Side-chain replacements in a minibinder against a Fibrobacter DUF3108 protein

The target was a DUF3108 domain-containing protein from Fibrobacter.

Target sequence: MFYRALKSVLLFALTLSISSMAAESLASSSSAQSKSAATLESTSPSVQSSSSASAPEKTLSKWQTLPEVKAPWMKGERLEYELSWGFITAGYATLEVKPRKDGKTEFLTFATANKTVNKFYPVHDTVYTLVRNKGLMTDVFRKSLHEGTFHNKSFIRFNRDGKKAVLSDTVFKDPVNHYVKRSADTSVTIEGLEHSIMSAFYLVRTLPLKEGSTSRFSAVSGEKRYELKVVIHKREKIKTDLGEFNTVKVEPVLDGDGIFKSSGRIFIWFTDDERRLPVLMQCEIKLGSIKATLTKLK

Starting binder sequence: SDDDDAARARRLQFNMLRLLLESINANRQGASRADIRRIYERNLRELSDPADRRALEEHYEKVLEVLEELNEEDARRYGR

Predicted structure:
Amino acid sequence: MFYRALKSVLLFALTLSISSMAAESLASSSSAQSKSAATLESTSPSVQSSSSASAPEKTLSKWQTLPEVKAPWMKGERLEYELSWGFITAGYATLEVKPRKDGKTEFLTFATANKTVNKFYPVHDTVYTLVRNKGLMTDVFRKSLHEGTFHNKSFIRFNRDGKKAVLSDTVFKDPVNHYVKRSADTSVTIEGLEHSIMSAFYLVRTLPLKEGSTSRFSAVSGEKRYELKVVIHKREKIKTDLGEFNTVKVEPVLDGDGIFKSSGRIFIWFTDDERRLPVLMQCEIKLGSIKATLTKLK
Amino acid sequence: SDDDDAARARRLQFNMLRLLLESINANRQGASRADIRRIYERNLRELSDPADRRALEEHYEKVLEVLEELNEEDARRYGR
Repeated sequence: MFYRALKSVLLFALTLSISSMAAESLASSSSAQSKSAATLESTSPSVQSSSSASAPEKTLSKWQTLPEVKAPWMKGERLEYELSWGFITAGYATLEVKPRKDGKTEFLTFATANKTVNKFYPVHDTVYTLVRNKGLMTDVFRKSLHEGTFHNKSFIRFNRDGKKAVLSDTVFKDPVNHYVKRSADTSVTIEGLEHSIMSAFYLVRTLPLKEGSTSRFSAVSGEKRYELKVVIHKREKIKTDLGEFNTVKVEPVLDGDGIFKSSGRIFIWFTDDERRLPVLMQCEIKLGSIKATLTKLK
Repeated sequence: SDDDDAARARRLQFNMLRLLLESINANRQGASRADIRRIYERNLRELSDPADRRALEEHYEKVLEVLEELNEEDARRYGR
């Protein structure tokens, strides 16, 4: 189930809807290329734990057998985007990867409107995701949205050994007073390998991305557990102000019961190299097309 | 000229973005459909080109659909 703020045209455009539109889509588990699912299957070395009389404390949890992700961007990355609707620039976004020394990594997303739009519709959105380097398994996902008069905070905390994800979503009366207008707290039963939207996005960058294939992941977003389907389309060249890139086009597909069924297709163009840079992201919605174009890379 | 037409198209598209965002804010603050229509009526009076007026009317209808979807999701999420 989606948070209301994530489904508006502007909210989607300014937050790089990686966390909102991709959350509604799940790919099938038929692809052996899915690192979360396939890695668990191929690296499930729970060696003869059924032959032991001892308690489960001797058996590694499924996520603990996943390999550490070694992609070049795991050492740190900062990407800056221009957000546009049609030919109007509406805002900017940043995606950051910050490695920690404890076997975890932080994924940070920031979005704001441009100076003109901020005068009548202020936008300051952040998404924080803490993952384990093993399989990019999310520990915590937190989102803070300030969009016009809308103020929302939400989080997901994964307890993989307890097979639960705890979710909280709060809408405030206004951005100044911080009085709670509405809230929802829930828990969702999980199997233990579910991603957040941001960890799924980064995991896709590690896949072989074979044309015509499909990858599937389990994820938690909103108050639901989803199967995320990612369709791998054709390779093509994309020209940007940073230069020309050979890319592979992918499409996360909504397989769900959201209010925006078939309302928006999301396309992401990753460079066809080890970096898998997302150079262009596009969402098609009722009111037109929203694009995030890479403008700066570190 | 092509430059003048491009500038007019750009201004109209920006005004459509502004009207969308203002309508979302007003809807969150409890504005009625009549309130939203009055916002659009004021902007329609400033347009003389019949094609631009038709485009803004079509935009209004799509914005009403977006507002309805937002309200339905909010009711489903929070039981309003």

All structures and changes in binding described here were predicted by computation, and none was measured.

Round 1 put glutamate in place of Gln13 and leucine in place of Met16, in the binder's first helix, and predicted binding was reduced. Position 13 moved its hydrogen bond from the backbone of target Trp85 to that of Phe87, while position 16 still lay against Trp85. The binder shifted and lost contacts from its Arg10, Val66 and Tyr78, which may explain the decline.

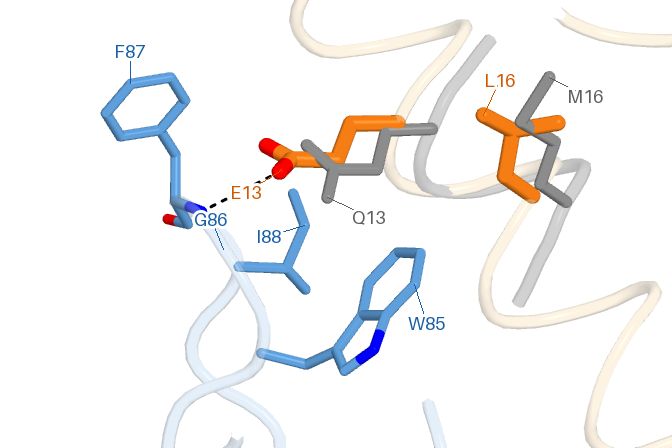
Glutamate in place of Gln13 and leucine in place of Met16 near target Trp85 and Phe87, with old side chains gray, new ones orange and target residues blue. Each close-up shows one of several predicted models, with close polar atoms joined by dashes; a bond that most other predictions lack is treated as absent in the text.

Round 2 tried isoleucine in place of Val66, in the third helix, and left predicted binding about unchanged. Both side chains rested against target Leu287, so the extra carbon apparently added little. The starting sequence remained the working design.

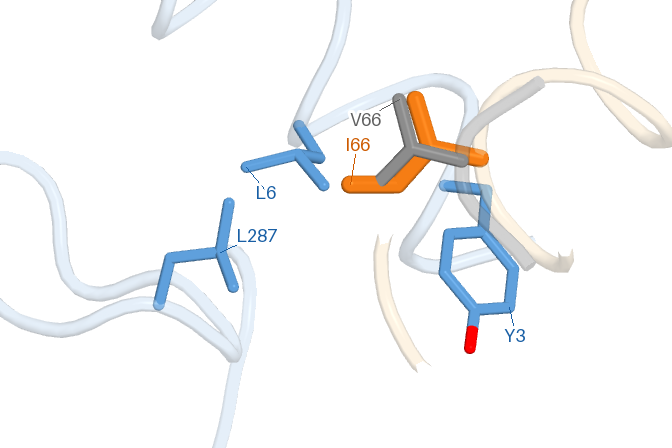
Isoleucine in place of Val66, with target Tyr3, Leu6 and Leu287.

In round 3, methionine in place of Arg18 and glycine in place of Glu73 brought a large predicted loss. Arg18 had touched target Phe120, and Glu73 target Arg4, but the variant could not be placed reliably. Glycine may have loosened the third helix, although neither replacement was tested alone.

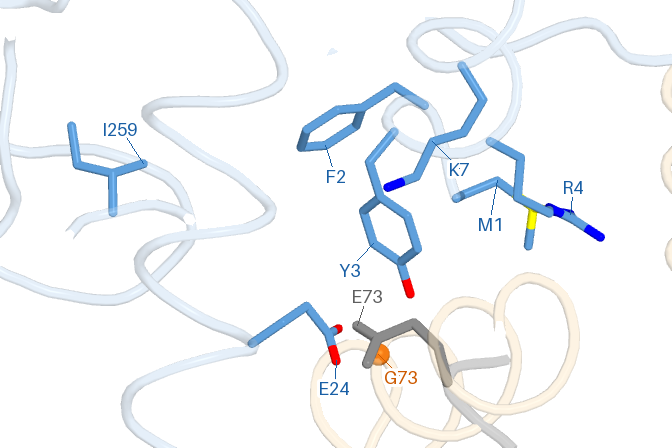
Glycine in place of Glu73, with target residues including Tyr3, Arg4 and Lys7.

Round 4 combined glutamate in place of Gln13 with glutamate in place of Leu70, and the modelled interaction got stronger. Glu13 again hydrogen-bonded to the backbone of target Phe87. In the third helix, Glu70 lay against target Lys7 as leucine had, and an acid plausibly suited that positive neighbour better. Binder Gln29 and Tyr78 also gained contacts with target Thr149 and Ala184, respectively. Glu13 had now appeared in both a loss and a gain, so its own contribution was unclear. Both replacements entered the working design.

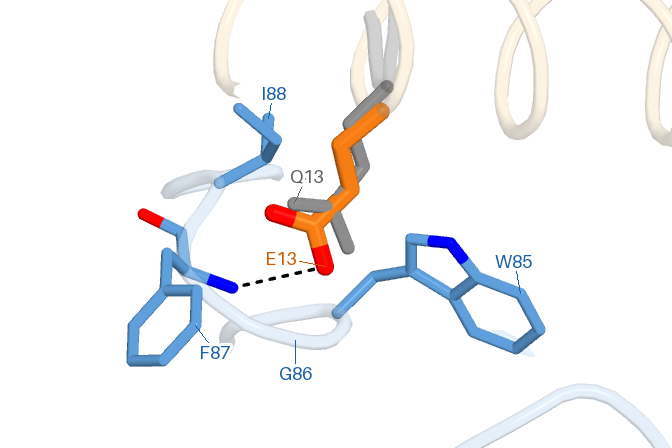
Glutamate in place of Gln13, with target Trp85, Gly86, Phe87 and Ile88.

With valine in place of Arg18 and tryptophan in place of Lys62, the round 5 variant was far less likely to bind, by the model. The original residues had leaned on target Phe120 and Leu287, respectively, and no dependable arrangement emerged without them. Valine's poor fit to helices or tryptophan's bulk could have been responsible.

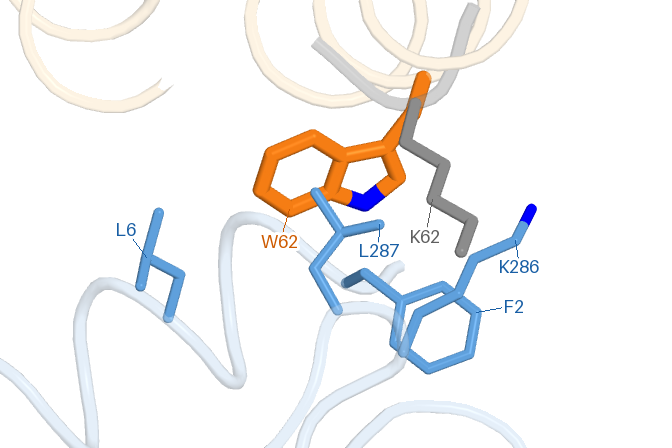
Tryptophan in place of Lys62, with target Phe2, Leu6, Lys286 and Leu287.

Round 6 put aspartate in place of Glu68, in the third helix, and predicted binding improved. Neither residue made a lasting contact with the target. Elsewhere, binder Arg28 traded a hydrogen bond to target Tyr121 for a salt bridge with Glu147, and binder Asn25 lost its packing against target Thr149. The bridge may have helped, but the contacts did not show how the replacement produced it. Asp68 was carried forward.

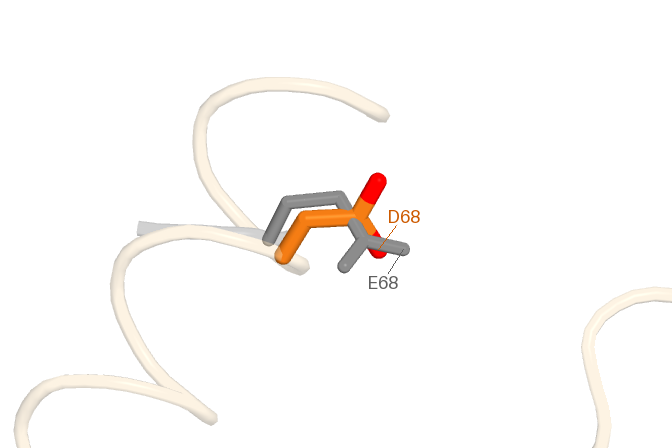
Aspartate in place of Glu68, with no target residue near enough to draw.

Alanine in place of Arg38, in round 7, made the modelled interaction much weaker. This second-helix position had no consistent target contact before or after. Binder Arg28 gave up its bridge to target Glu147 and returned to Tyr121, reversing the previous exchange. Arg38 may have supported the binder's own fold, though the size of the loss remained unexplained.

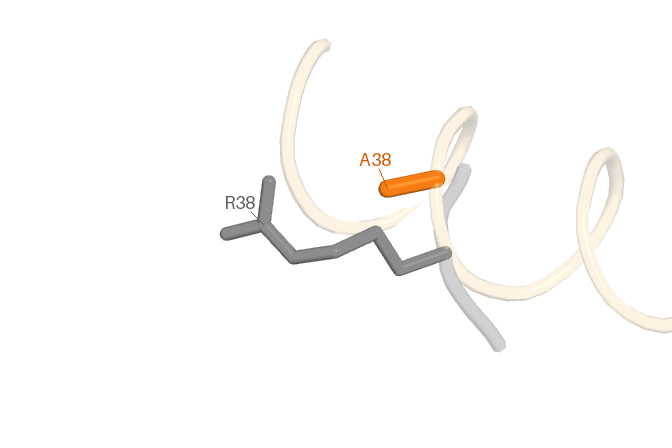
Alanine in place of Arg38, with no target residue within drawing range.

Round 8 tested valine in place of Arg80, at the binder's tail, and gave a predicted loss. Arg80 had lain against target Arg182 despite their like charges. Valine made no stable contact, and binder Asp74 also stopped packing against Arg182. The lost contacts seemingly outweighed any relief from repulsion.

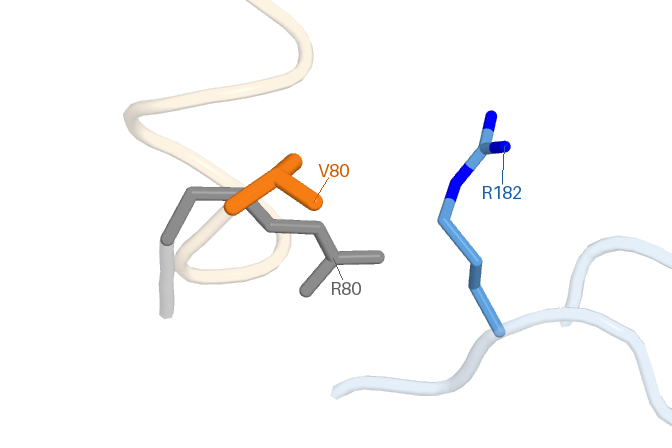
Valine in place of Arg80, with target Arg182.

In round 9, phenylalanine in place of both Arg76 and Arg77 reduced predicted binding. Near the end of the third helix, both arginines had formed salt bridges with target Glu223, and Arg77 another with Asp169. The uncharged rings could not replace these: Phe76 only grazed target Ser30, and Phe77 settled against target Arg182. The binder shifted, and its Arg28 lost the bridge to target Glu147.

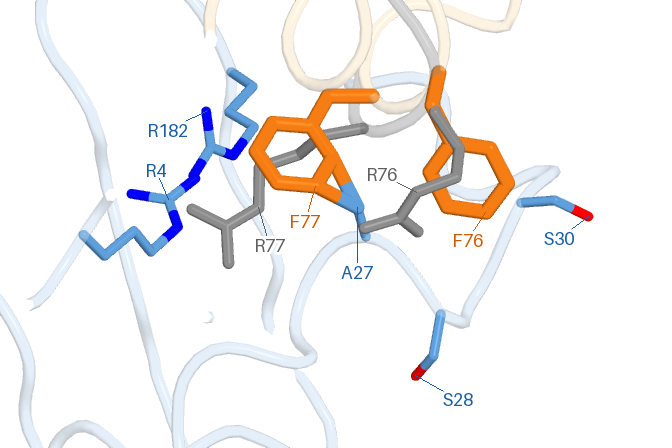
Phenylalanine in place of Arg76 and Arg77, with the old binder laid onto the new pose and target Arg4, Ser30 and Arg182 shown.

Round 10 introduced phenylalanine in place of Leu21 and histidine in place of Arg28, and the predicted loss was large. In the first helix, Leu21 had nestled against target Phe120 and Tyr121, while Arg28 had reached target Glu147, Phe150 and Lys7. The model found no convincing placement for the variant. Crowding at position 21, loss of the long positive side chain at 28, or both could account for this.

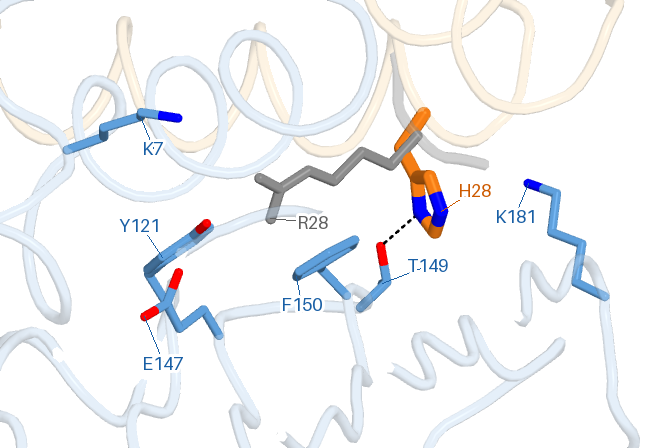
Histidine in place of Arg28, with target Lys7, Tyr121, Glu147 and Phe150.

Phenylalanine in place of both Glu13 and Asn25, in round 11, sharply weakened the modelled interaction. These first-helix residues had hydrogen-bonded to target Phe87 and Thr149, respectively. Phenylalanine side chains cannot make those bonds, a possible reason why the variant's position on the target became uncertain.

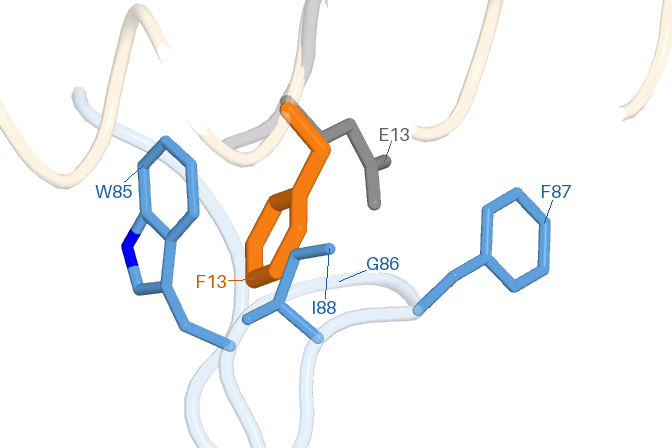
Phenylalanine in place of Glu13, laid onto the earlier design's pose beside target Trp85, Gly86, Phe87 and Ile88.

Round 12 returned to isoleucine in place of Val66, now in the updated working design, and predicted binding was essentially unchanged. Isoleucine reached target Leu6 as well as Leu287, but the added contact brought no evident benefit. Valine stayed.

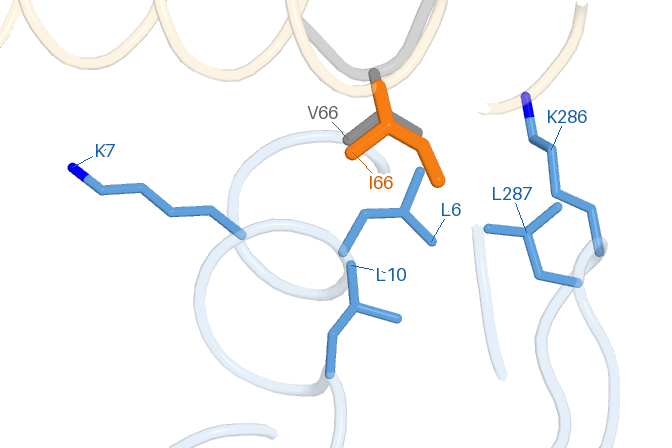
Isoleucine in place of Val66, with target Leu6, Leu10 and Leu287.

Round 13 paired lysine in place of Arg18 with glutamate in place of Lys62, leaving the binder less likely to bind, by the model. The new residues still touched target Phe120 and Leu287, respectively, and binder Arg28 gained a hydrogen bond to target Tyr121. The contacts did not explain the loss.

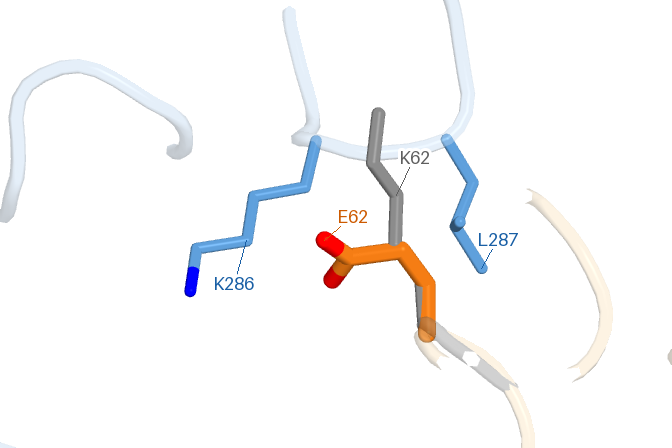
Glutamate in place of Lys62, with target Lys286 and Leu287.

In round 14, glutamine in place of Phe14 greatly reduced predicted binding. From the first helix, the ring had spanned target Ile88, Thr116 and Phe120, whereas glutamine reached only Ile88. The binder shifted, and its Arg77 lost the bridge to target Glu223. A smaller, polar side chain probably could not fill this largely hydrophobic patch.

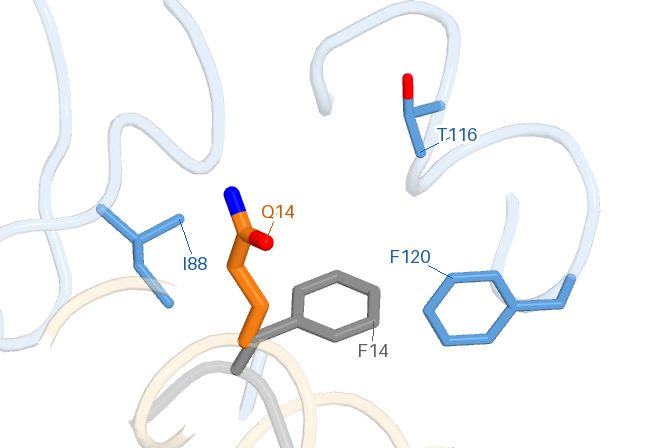
Glutamine in place of Phe14, with target Ile88, Thr116 and Phe120.

The best design overall was the working design from round 6, with glutamate in place of Gln13 and Leu70 and aspartate in place of Glu68. Its predicted binding was much improved over the start, and its confidently modelled interface included a salt bridge from binder Glu70 to target Lys7.

Final binder sequence: SDDDDAARARRLEFNMLRLLLESINANRQGASRADIRRIYERNLRELSDPADRRALEEHYEKVLEVLDEENEEDARRYGR

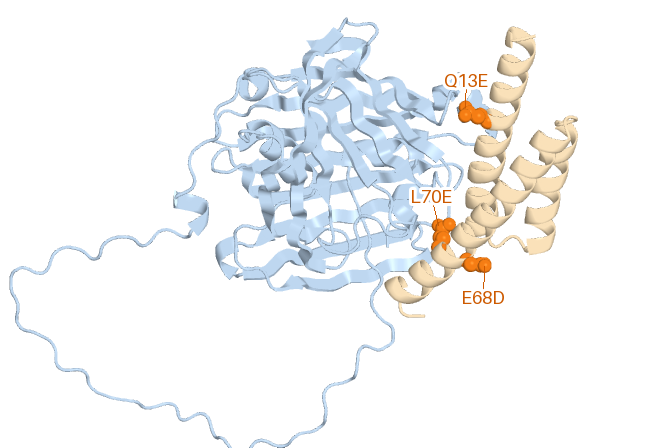
The final complex, with the target pale blue, the binder pale orange and side chains that differ from the start as orange spheres.

The predictions favored a first helix with a hydrophobic middle: an aromatic ring at position 14 against target Ile88 and Phe120, Met16 and Leu17 against target Trp85, and Leu21 against target Phe120 and Tyr121. Polar groups flanked it, with Glu13 and Asn25 hydrogen-bonding to target Phe87 and Thr149, and Arg28 pairing with target Glu147. Along the third helix they favored complementary charges: acids at 65, 70 and 74 for target Lys286, Lys7 and Arg182, and arginines at 76 and 77 for target Glu223 and Asp169. Tyr78 added a hydrogen bond to target Asp169, and valine or isoleucine served equally at 66.

The predictions argued against glutamine at binder position 14, and against assuming that Arg38 or Arg80 was dispensable because it lacked a target contact or faced a like charge. Variants that put aromatic rings in place of polar contact residues, or replaced Arg18, also lost predicted binding, although those replacements were only tested in pairs.